# Substitutions in a minibinder against Corynebacterium GreA

The target was the transcription elongation factor GreA from Corynebacterium.

Target sequence: MADNQTTWLTQESFDRLNDELNALKANRPALAAEINERREEGDLKENGGYHAAREQQGQEEARIAYLEELLDSATIGEAPQESGVALVGSVVHIYYDGDEDDKETFLIGTRGLESSNPDLETYSTDAPLGAALVGAKEGETREYKSPTGDTISVTLVKAEPYDPDRDVPRAEQ

Starting binder, a 71-residue minibinder: SNEEEELRDDMQILRSKLRRIVRRGRRRGDKLLERKIERFFERVKEFLENKYGFTEEELERVVRELMEIVQ

In silico complex, binder last:
């Protein structure tokens, strides 16, 4: 059972996205009226305004559908107010075993939460990697044991507050 | 539930380690990469069998899922 896999949003991001959704929905009648008015003009073949309005409607309806699903399934959590320390709600940039080319970026979270960006993996503070990084300052190296017994070092390059607004995809087309 | 959560945590780390092995080996042109991947799978199977009691069928399924990372 895929337990508690919900999208993590801050209250500020939720409110901003909800305001966007409401504005798009409030514009539906005006855009529909514009489309109908342009359709009643002659010669639709050369009516660039009609075609642009239909394209905008399609884009806005796709955005509405996306936002409704996102906001309906969201979990509200707080990100830390500071950067530079790896905390729950931090997006961390790390590299492994002293090799700056062996790098990853992920969100430190709690079990069952995921970021709004599917490419941003979340590691729980209950897992060895997340637990090793919690409290680390930029530049620090921490170690943890893999399940197969290897000791892995990880160096924190950057820790910044998770920002779901940056990570929410925008439908382009 | 407790054991399922622990297994998920363990598998997340194992997948991360496999991704690292593959990326580093490909980046460096490691001629022994395929052997290192096989050795990693052997250690993963031993771990899962010892800690979680995985059957041969379950171990084979895990290896197939991990092979997707290699591709």

None of these binders was made or assayed, and all structures and effects on binding are computed predictions.

## 1. Val44Lys

Val44, in the binder's second helix, had no assignable contacts because the starting design could not be placed reliably on the target. Val44Lys left the binder's predicted hold looser. The mutant could not be placed either, so contacts offered no explanation, and the starting design was retained.

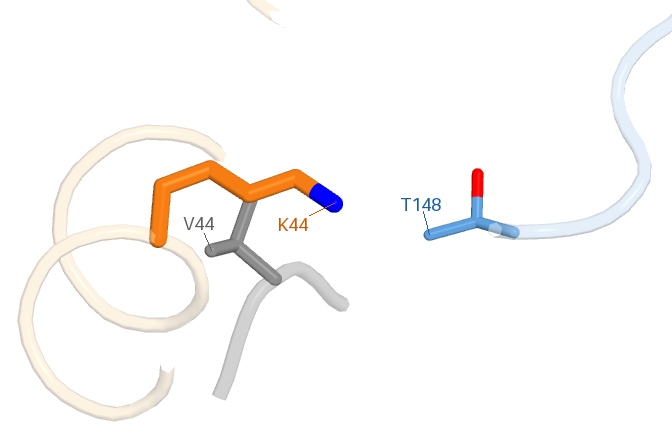
Val44Lys near target Thr148, with the old side chain in gray, the new one in orange and target residues in blue. Throughout, dashed lines are the polar contacts of just the one model drawn; the text follows the consensus of the predictions, so the two can differ.

## 2. Gln12Glu

Gln12, in the binder's first helix, likewise had no established partners. Carrying Gln12Glu, the binder was predicted to attach less firmly, and the substitution was dropped. The pose remained uncertain. An added negative charge might be unwelcome on this acidic target, but no contact supported that inference.

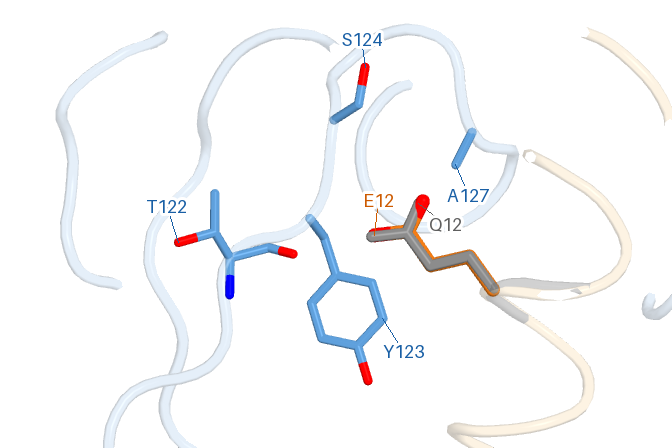
Gln12Glu near target Thr122, Tyr123, Ser124 and Ala127, with the old binder laid onto the new pose.

## 3. Arg19Lys

The contacts of Arg19, in the binder's first helix, were also undefined. With Arg19Lys, the binder was expected to bind about as avidly as before. The exchange preserved the positive charge and produced no reliable pose. It was not carried forward.

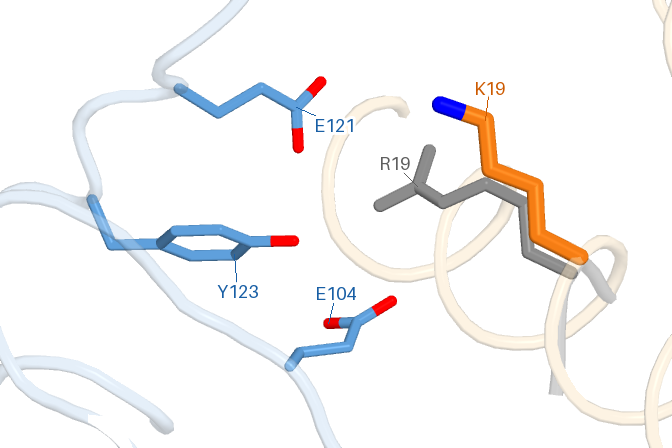
Arg19Lys with target Glu104, Glu121 and Tyr123.

## 4. Leu14Phe + Phe47Gly

Neither Leu14, in the binder's first helix, nor Phe47, in its second, had known partners. Leu14Phe + Phe47Gly made for a looser binder in the prediction, and both were discarded. The pose was still unresolved. Glycine removes hydrophobic bulk and tends to destabilize helices, but its effect could not be separated from that of Phe14.

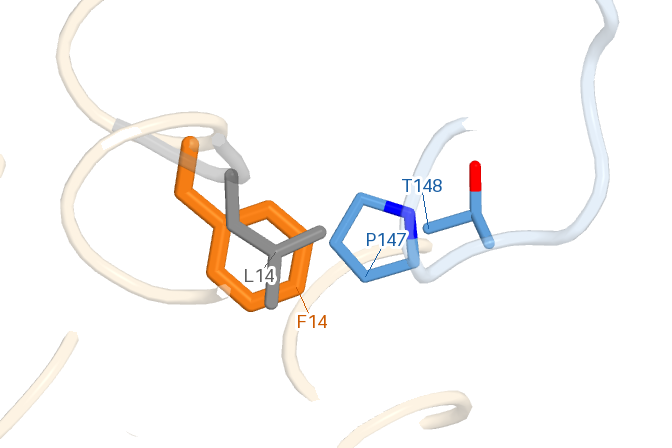
Leu14Phe with target Pro147 and Thr148.

## 5. Asp10Tyr + Gln12Thr

Asp10 and Gln12 lay in the binder's first helix, with no dependable contacts. Carrying Asp10Tyr + Gln12Thr, the modelled complex appeared less stable than that of the best design so far. No credible pose emerged to show which substitution was responsible, and neither was kept.

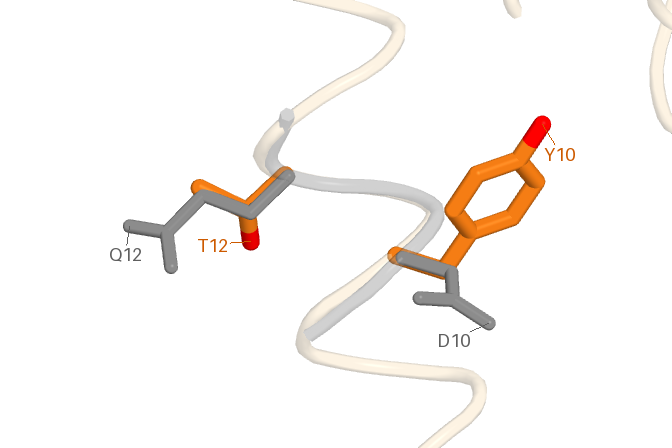
Asp10Tyr + Gln12Thr, with the old binder laid onto the new pose and no target residue close enough to draw.

## 6. Gln12Asn

Gln12Asn shortened a first-helix side chain whose partners were still unknown, while preserving its amide. It loosened the binder's predicted hold and was rejected. The mutant had no trustworthy placement. Asparagine, like threonine and to a small degree glutamate, departs from glutamine's length, shape or charge, but the structures did not show why the binder's Gln12 was preferred.

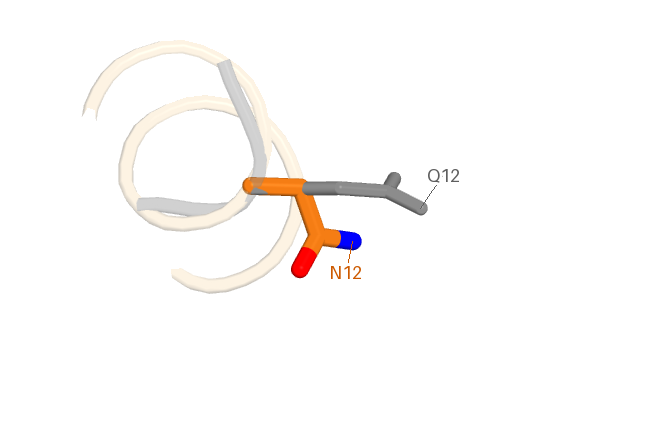
Gln12Asn, with the old binder laid onto the new pose and no target residue near enough to show.

## 7. Arg43Tyr

Arg43, in the binder's second helix, had no defined contacts. Carrying Arg43Tyr, the binder was computed to attach less firmly, so arginine stayed. The pose was again uncertain, and a cost from losing positive charge against an acidic target was only a conjecture.

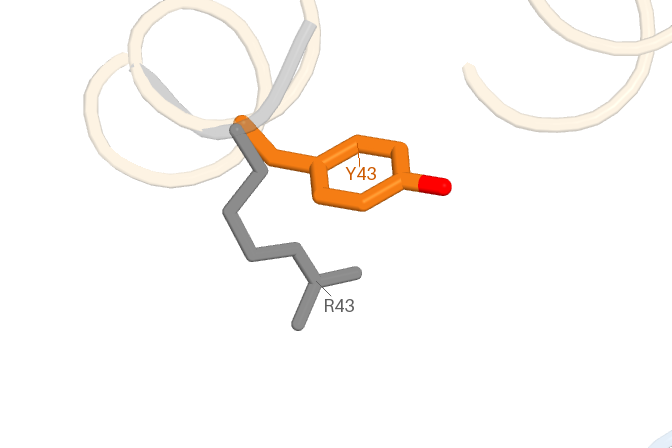
Arg43Tyr, with the old binder laid onto the new pose and no target residue within drawing range.

## 8. Ser16Leu

Ser16, a small polar residue midway along the binder's first helix, had no identifiable partners. With Ser16Leu, the binder was predicted to bind more avidly, and the mutant became the best design so far.

The binder now adopted a well-defined pose, with Leu16 resting against Glu104 and Tyr123 on the target's strands. Leucine probably supplied a nonpolar surface that could cover the tyrosine ring and the aliphatic part of the glutamate. Its greater helix propensity may also have helped.

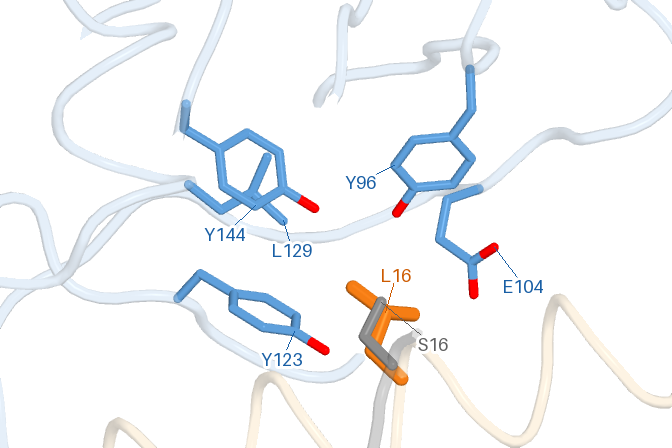
Ser16Leu with target Tyr96, Glu104, Tyr123, Leu129 and Tyr144.

## 9. Glu5Ser + Arg23Asn

Near the start of the binder's first helix, Glu5 lay against target Arg111 and formed a salt bridge with it. Further along, Arg23 formed salt bridges with target Asp102 and Glu104 and a hydrogen bond to the backbone of Lys103. Glu5Ser + Arg23Asn yielded a much looser binder by prediction, and the pair was discarded.

The defined pose was lost. Short, neutral side chains could not maintain the charge pairs at these two widely spaced sites, which plausibly explained the decline, although the share of each was unknown.

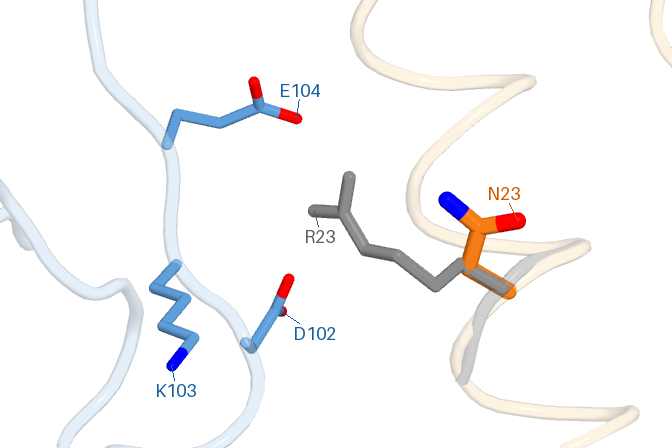
Arg23Asn with target Asp102, Lys103 and Glu104.

## 10. Glu5Asp + Arg24Lys

Binder Glu5 packed and paired with target Arg111, while Arg24, also in the first helix, formed a salt bridge with target Asp102. Carrying Glu5Asp + Arg24Lys, the modelled complex appeared more stable than that of the best design so far, and both substitutions were carried forward.

Asp5 and Lys24 kept the same partners, and binder Arg43 gained a hydrogen bond to the backbone of target Thr148. The shorter side chains may have let the binder settle differently while preserving both charge pairs. Neither could be credited individually.

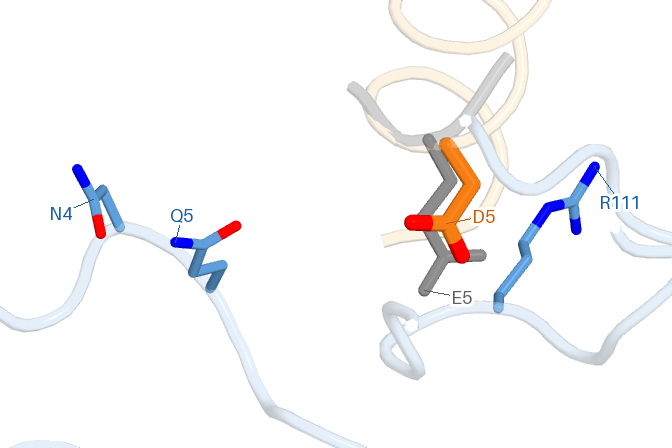
Glu5Asp with target Asn4, Gln5 and Arg111.

## 11. Lys17Gln

Lys17, in the binder's first helix, formed a salt bridge with Asp150 in a target loop or strand edge near Thr148. Lys17Gln left the predicted hold much tighter, and this mutant became the best design so far.

Gln17 gave up the salt bridge and hydrogen-bonded to target Thr148. A neutral amide is less costly to withdraw from water than a charged amine, and it may have fitted more comfortably against the loop bearing Thr148. A salt bridge was evidently not the best use of this position.

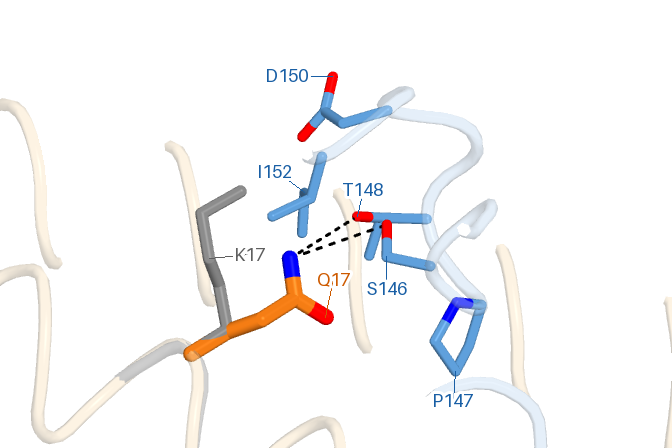
Lys17Gln with target Ser146, Pro147, Thr148, Asp150 and Ile152.

## 12. Arg27Asn

Late in the binder's first helix, Arg27 formed a salt bridge with target Asp99, lay against Asp101 and hydrogen-bonded to its backbone. Carrying Arg27Asn, the binder was expected to attach with about equal firmness, and the substitution was not adopted.

Asn27 made no persistent contact with the target. The arginine's interactions therefore seemed dispensable, perhaps because they were exposed to solvent and neighboring basic residues still engaged the same acidic loop.

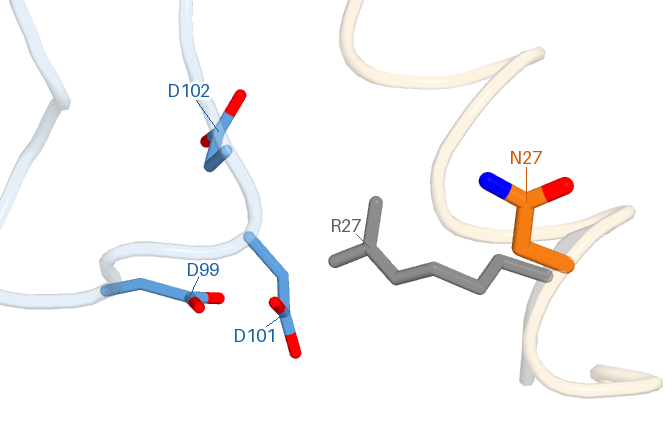
Arg27Asn with target Asp99, Asp101 and Asp102.

## 13. Asp9Glu + Val44Thr

Asp9, in the binder's first helix, paired with target Arg111 and rested on Ala127, while Val44, in the second, only grazed target Thr148. With Asp9Glu + Val44Thr, the binder was predicted to bind much as before. Neither was kept.

Glu9 retained both contacts and added packing against Arg111, but came close to the like charge of target Asp126. Thr44 remained marginal, and binder Gln17 picked up packing against target Ser146. Small gains and repulsion may have offset one another.

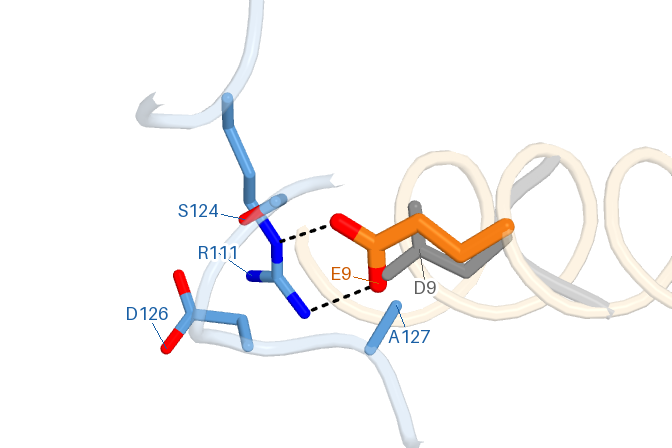
Asp9Glu, from the double mutant with Val44Thr, beside target Arg111, Ser124, Asp126 and Ala127.

## 14. Asp9Glu

Here Asp9Glu alone lengthened the binder side chain that bridged to target Arg111 and touched Ala127. The predicted result was neither a tighter nor a looser binder, and aspartate was retained.

Glu9 again packed on both residues, kept the salt bridge and approached target Asp126. Either acid could apparently serve Arg111, with any benefit of the longer reach probably cancelled by the nearby negative charge.

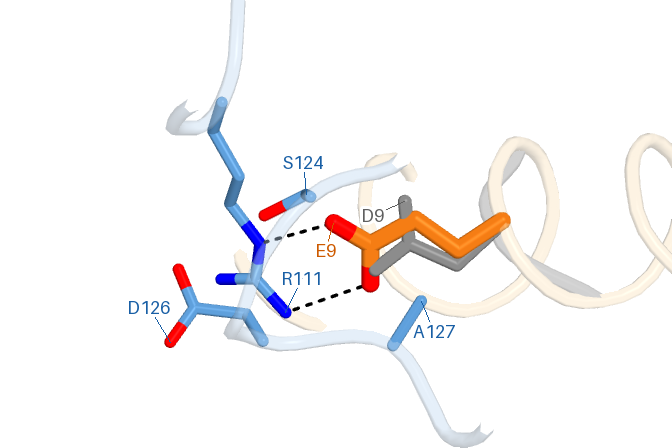
Asp9Glu with target Arg111, Ser124, Asp126 and Ala127.

## 15. Asp9Glu + Glu49Arg

Binder Asp9 contacted target Arg111 and Ala127, whereas Glu49, in the second helix, had no lasting contact with the target. Carrying Asp9Glu + Glu49Arg, the modelled complex appeared about as stable as that of the best design so far, which was kept.

Glu9 preserved its two partners and again sat near target Asp126. Arg49 found no partner, suggesting that a charge reversal away from the interface mattered little, even against an acidic target.

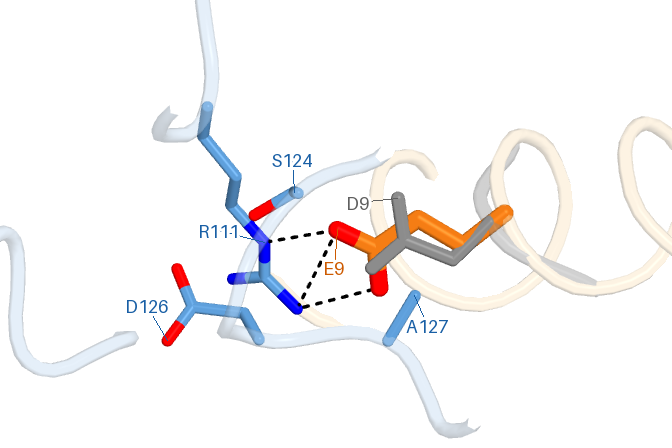
Asp9Glu, from the double mutant with Glu49Arg, beside target Arg111, Ser124, Asp126 and Ala127.

## 16. Val44Thr

Val44Thr alone introduced a hydroxyl group where the binder's second helix brushed target Thr148. It left the predicted hold essentially as it was and was not carried forward.

Thr44 made the same glancing contact. Threonine closely matches valine in size and branching, which may explain why it was tolerated when the long, charged lysine had not been in the starting design.

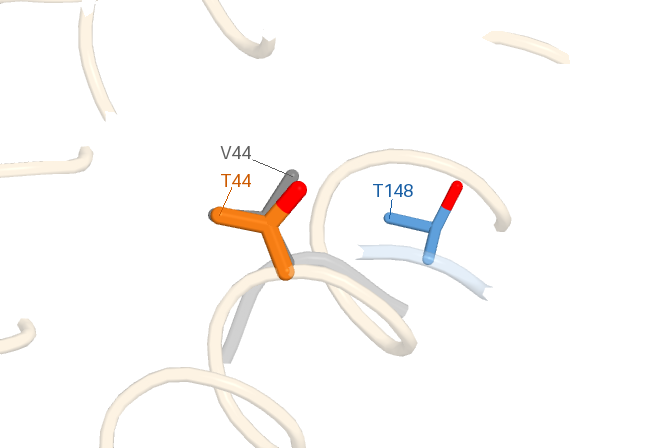
Val44Thr with target Thr148.

## 17. Asp5Glu + Gln17Lys

In the binder's first helix, Asp5 lay against target Arg111 and Gln17 hydrogen-bonded to target Thr148. Carrying Asp5Glu + Gln17Lys, which restored two starting residues, the binder was predicted to attach far less firmly. Both reversions were rejected.

Glu5 packed and formed a salt bridge with Arg111, and Lys17 returned to target Asp150. These charge pairs did not compensate. Because position 17 alone had produced a large effect in mutant 11, the loss of glutamine was the likely main cause, although Glu5 may have contributed.

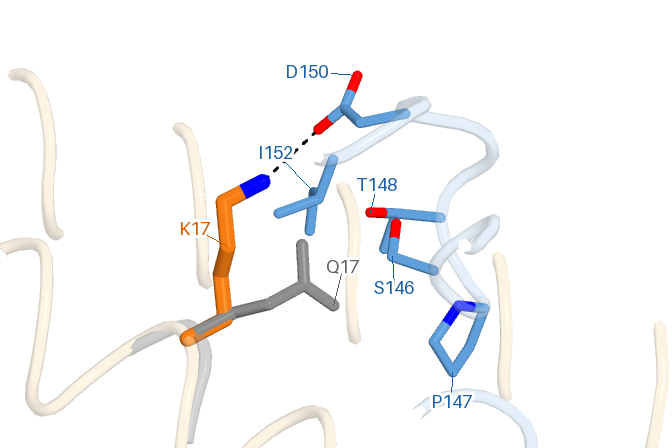
Gln17Lys with target Ser146, Pro147, Thr148, Asp150 and Ile152.

## 18. Arg20Val + Arg27Tyr

Arg20, in the binder's first helix, lay against target Tyr96 and formed salt bridges with Asp97 and Asp102. Binder Arg27 engaged target Asp99 and Asp101. With Arg20Val + Arg27Tyr, the binder was expected to bind less avidly, and the pair was discarded.

Val20 kept only the Tyr96 contact, Tyr27 scarcely reached Asp101, and binder Arg23 lost its hydrogen bond to the target's Lys103 backbone. New contacts from binder Ile13, Leu16 and Gln17 to target Ser146, Tyr96 and Asp150, respectively, did not make up the difference. Since Arg27 had been replaceable by asparagine, losing the Arg20 salt bridges was the likelier cause, though a penalty from tyrosine was not excluded.

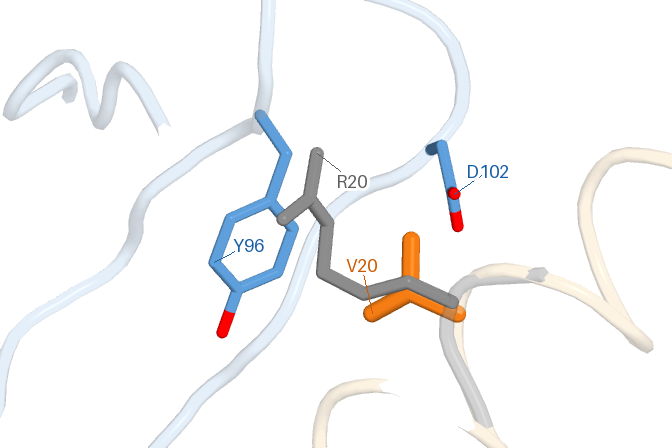
Arg20Val with target Tyr96 and Asp102, with the old binder laid onto the new pose.

## Final design and target preferences

The best design overall was mutant 11, carrying Glu5Asp + Ser16Leu + Lys17Gln + Arg24Lys. It had a well-defined interface and was predicted to bind far better than the starting design.

Final sequence: SNEEDELRDDMQILRLQLRRIVRKGRRRGDKLLERKIERFFERVKEFLENKYGFTEEELERVVRELMEIVQ

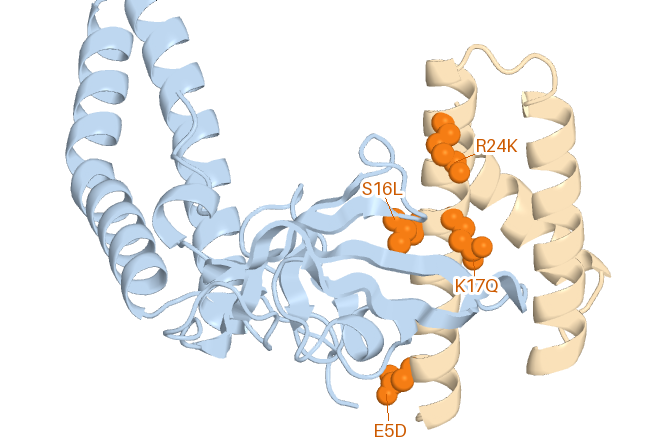
The whole final complex, with the target in pale blue, the binder in pale orange and side chains that differ from the start as orange spheres.

The predictions favored a first helix with a nonpolar center and charges matched to the target at either end. The clearest individual gains came from binder Leu16, against target Glu104 and Tyr123, and neutral Gln17, hydrogen-bonded to Thr148. Beside them, binder Ile13 covered target Tyr123, Leu129 and Pro147, and Asp10, Leu14 and Phe47 also packed on Pro147. Binder Gln12 hydrogen-bonded to target Glu121 and the Thr122 backbone, while Arg19 engaged Glu121 and Tyr123.

Acidic side chains at binder positions 5 and 9 suited target Arg111. Basic ones at 20, 23 and 24 suited the patch formed by target Asp97, Asp102 and Glu104, and binder Arg43 reached Thr148 and Asp150 from the second helix. Binder Arg27 and Arg28 both paired with target Asp99, but Arg27 was replaceable. There was also some latitude at positions 9, 44 and 49.

The predictions argued against serine at binder position 16, lysine at 17, and removing the charges at 5 and 23 together or at 20 and 27 together. With less structural support, they also disfavored the tested replacements of Gln12 and Arg43, lysine at 44, and Leu14Phe + Phe47Gly.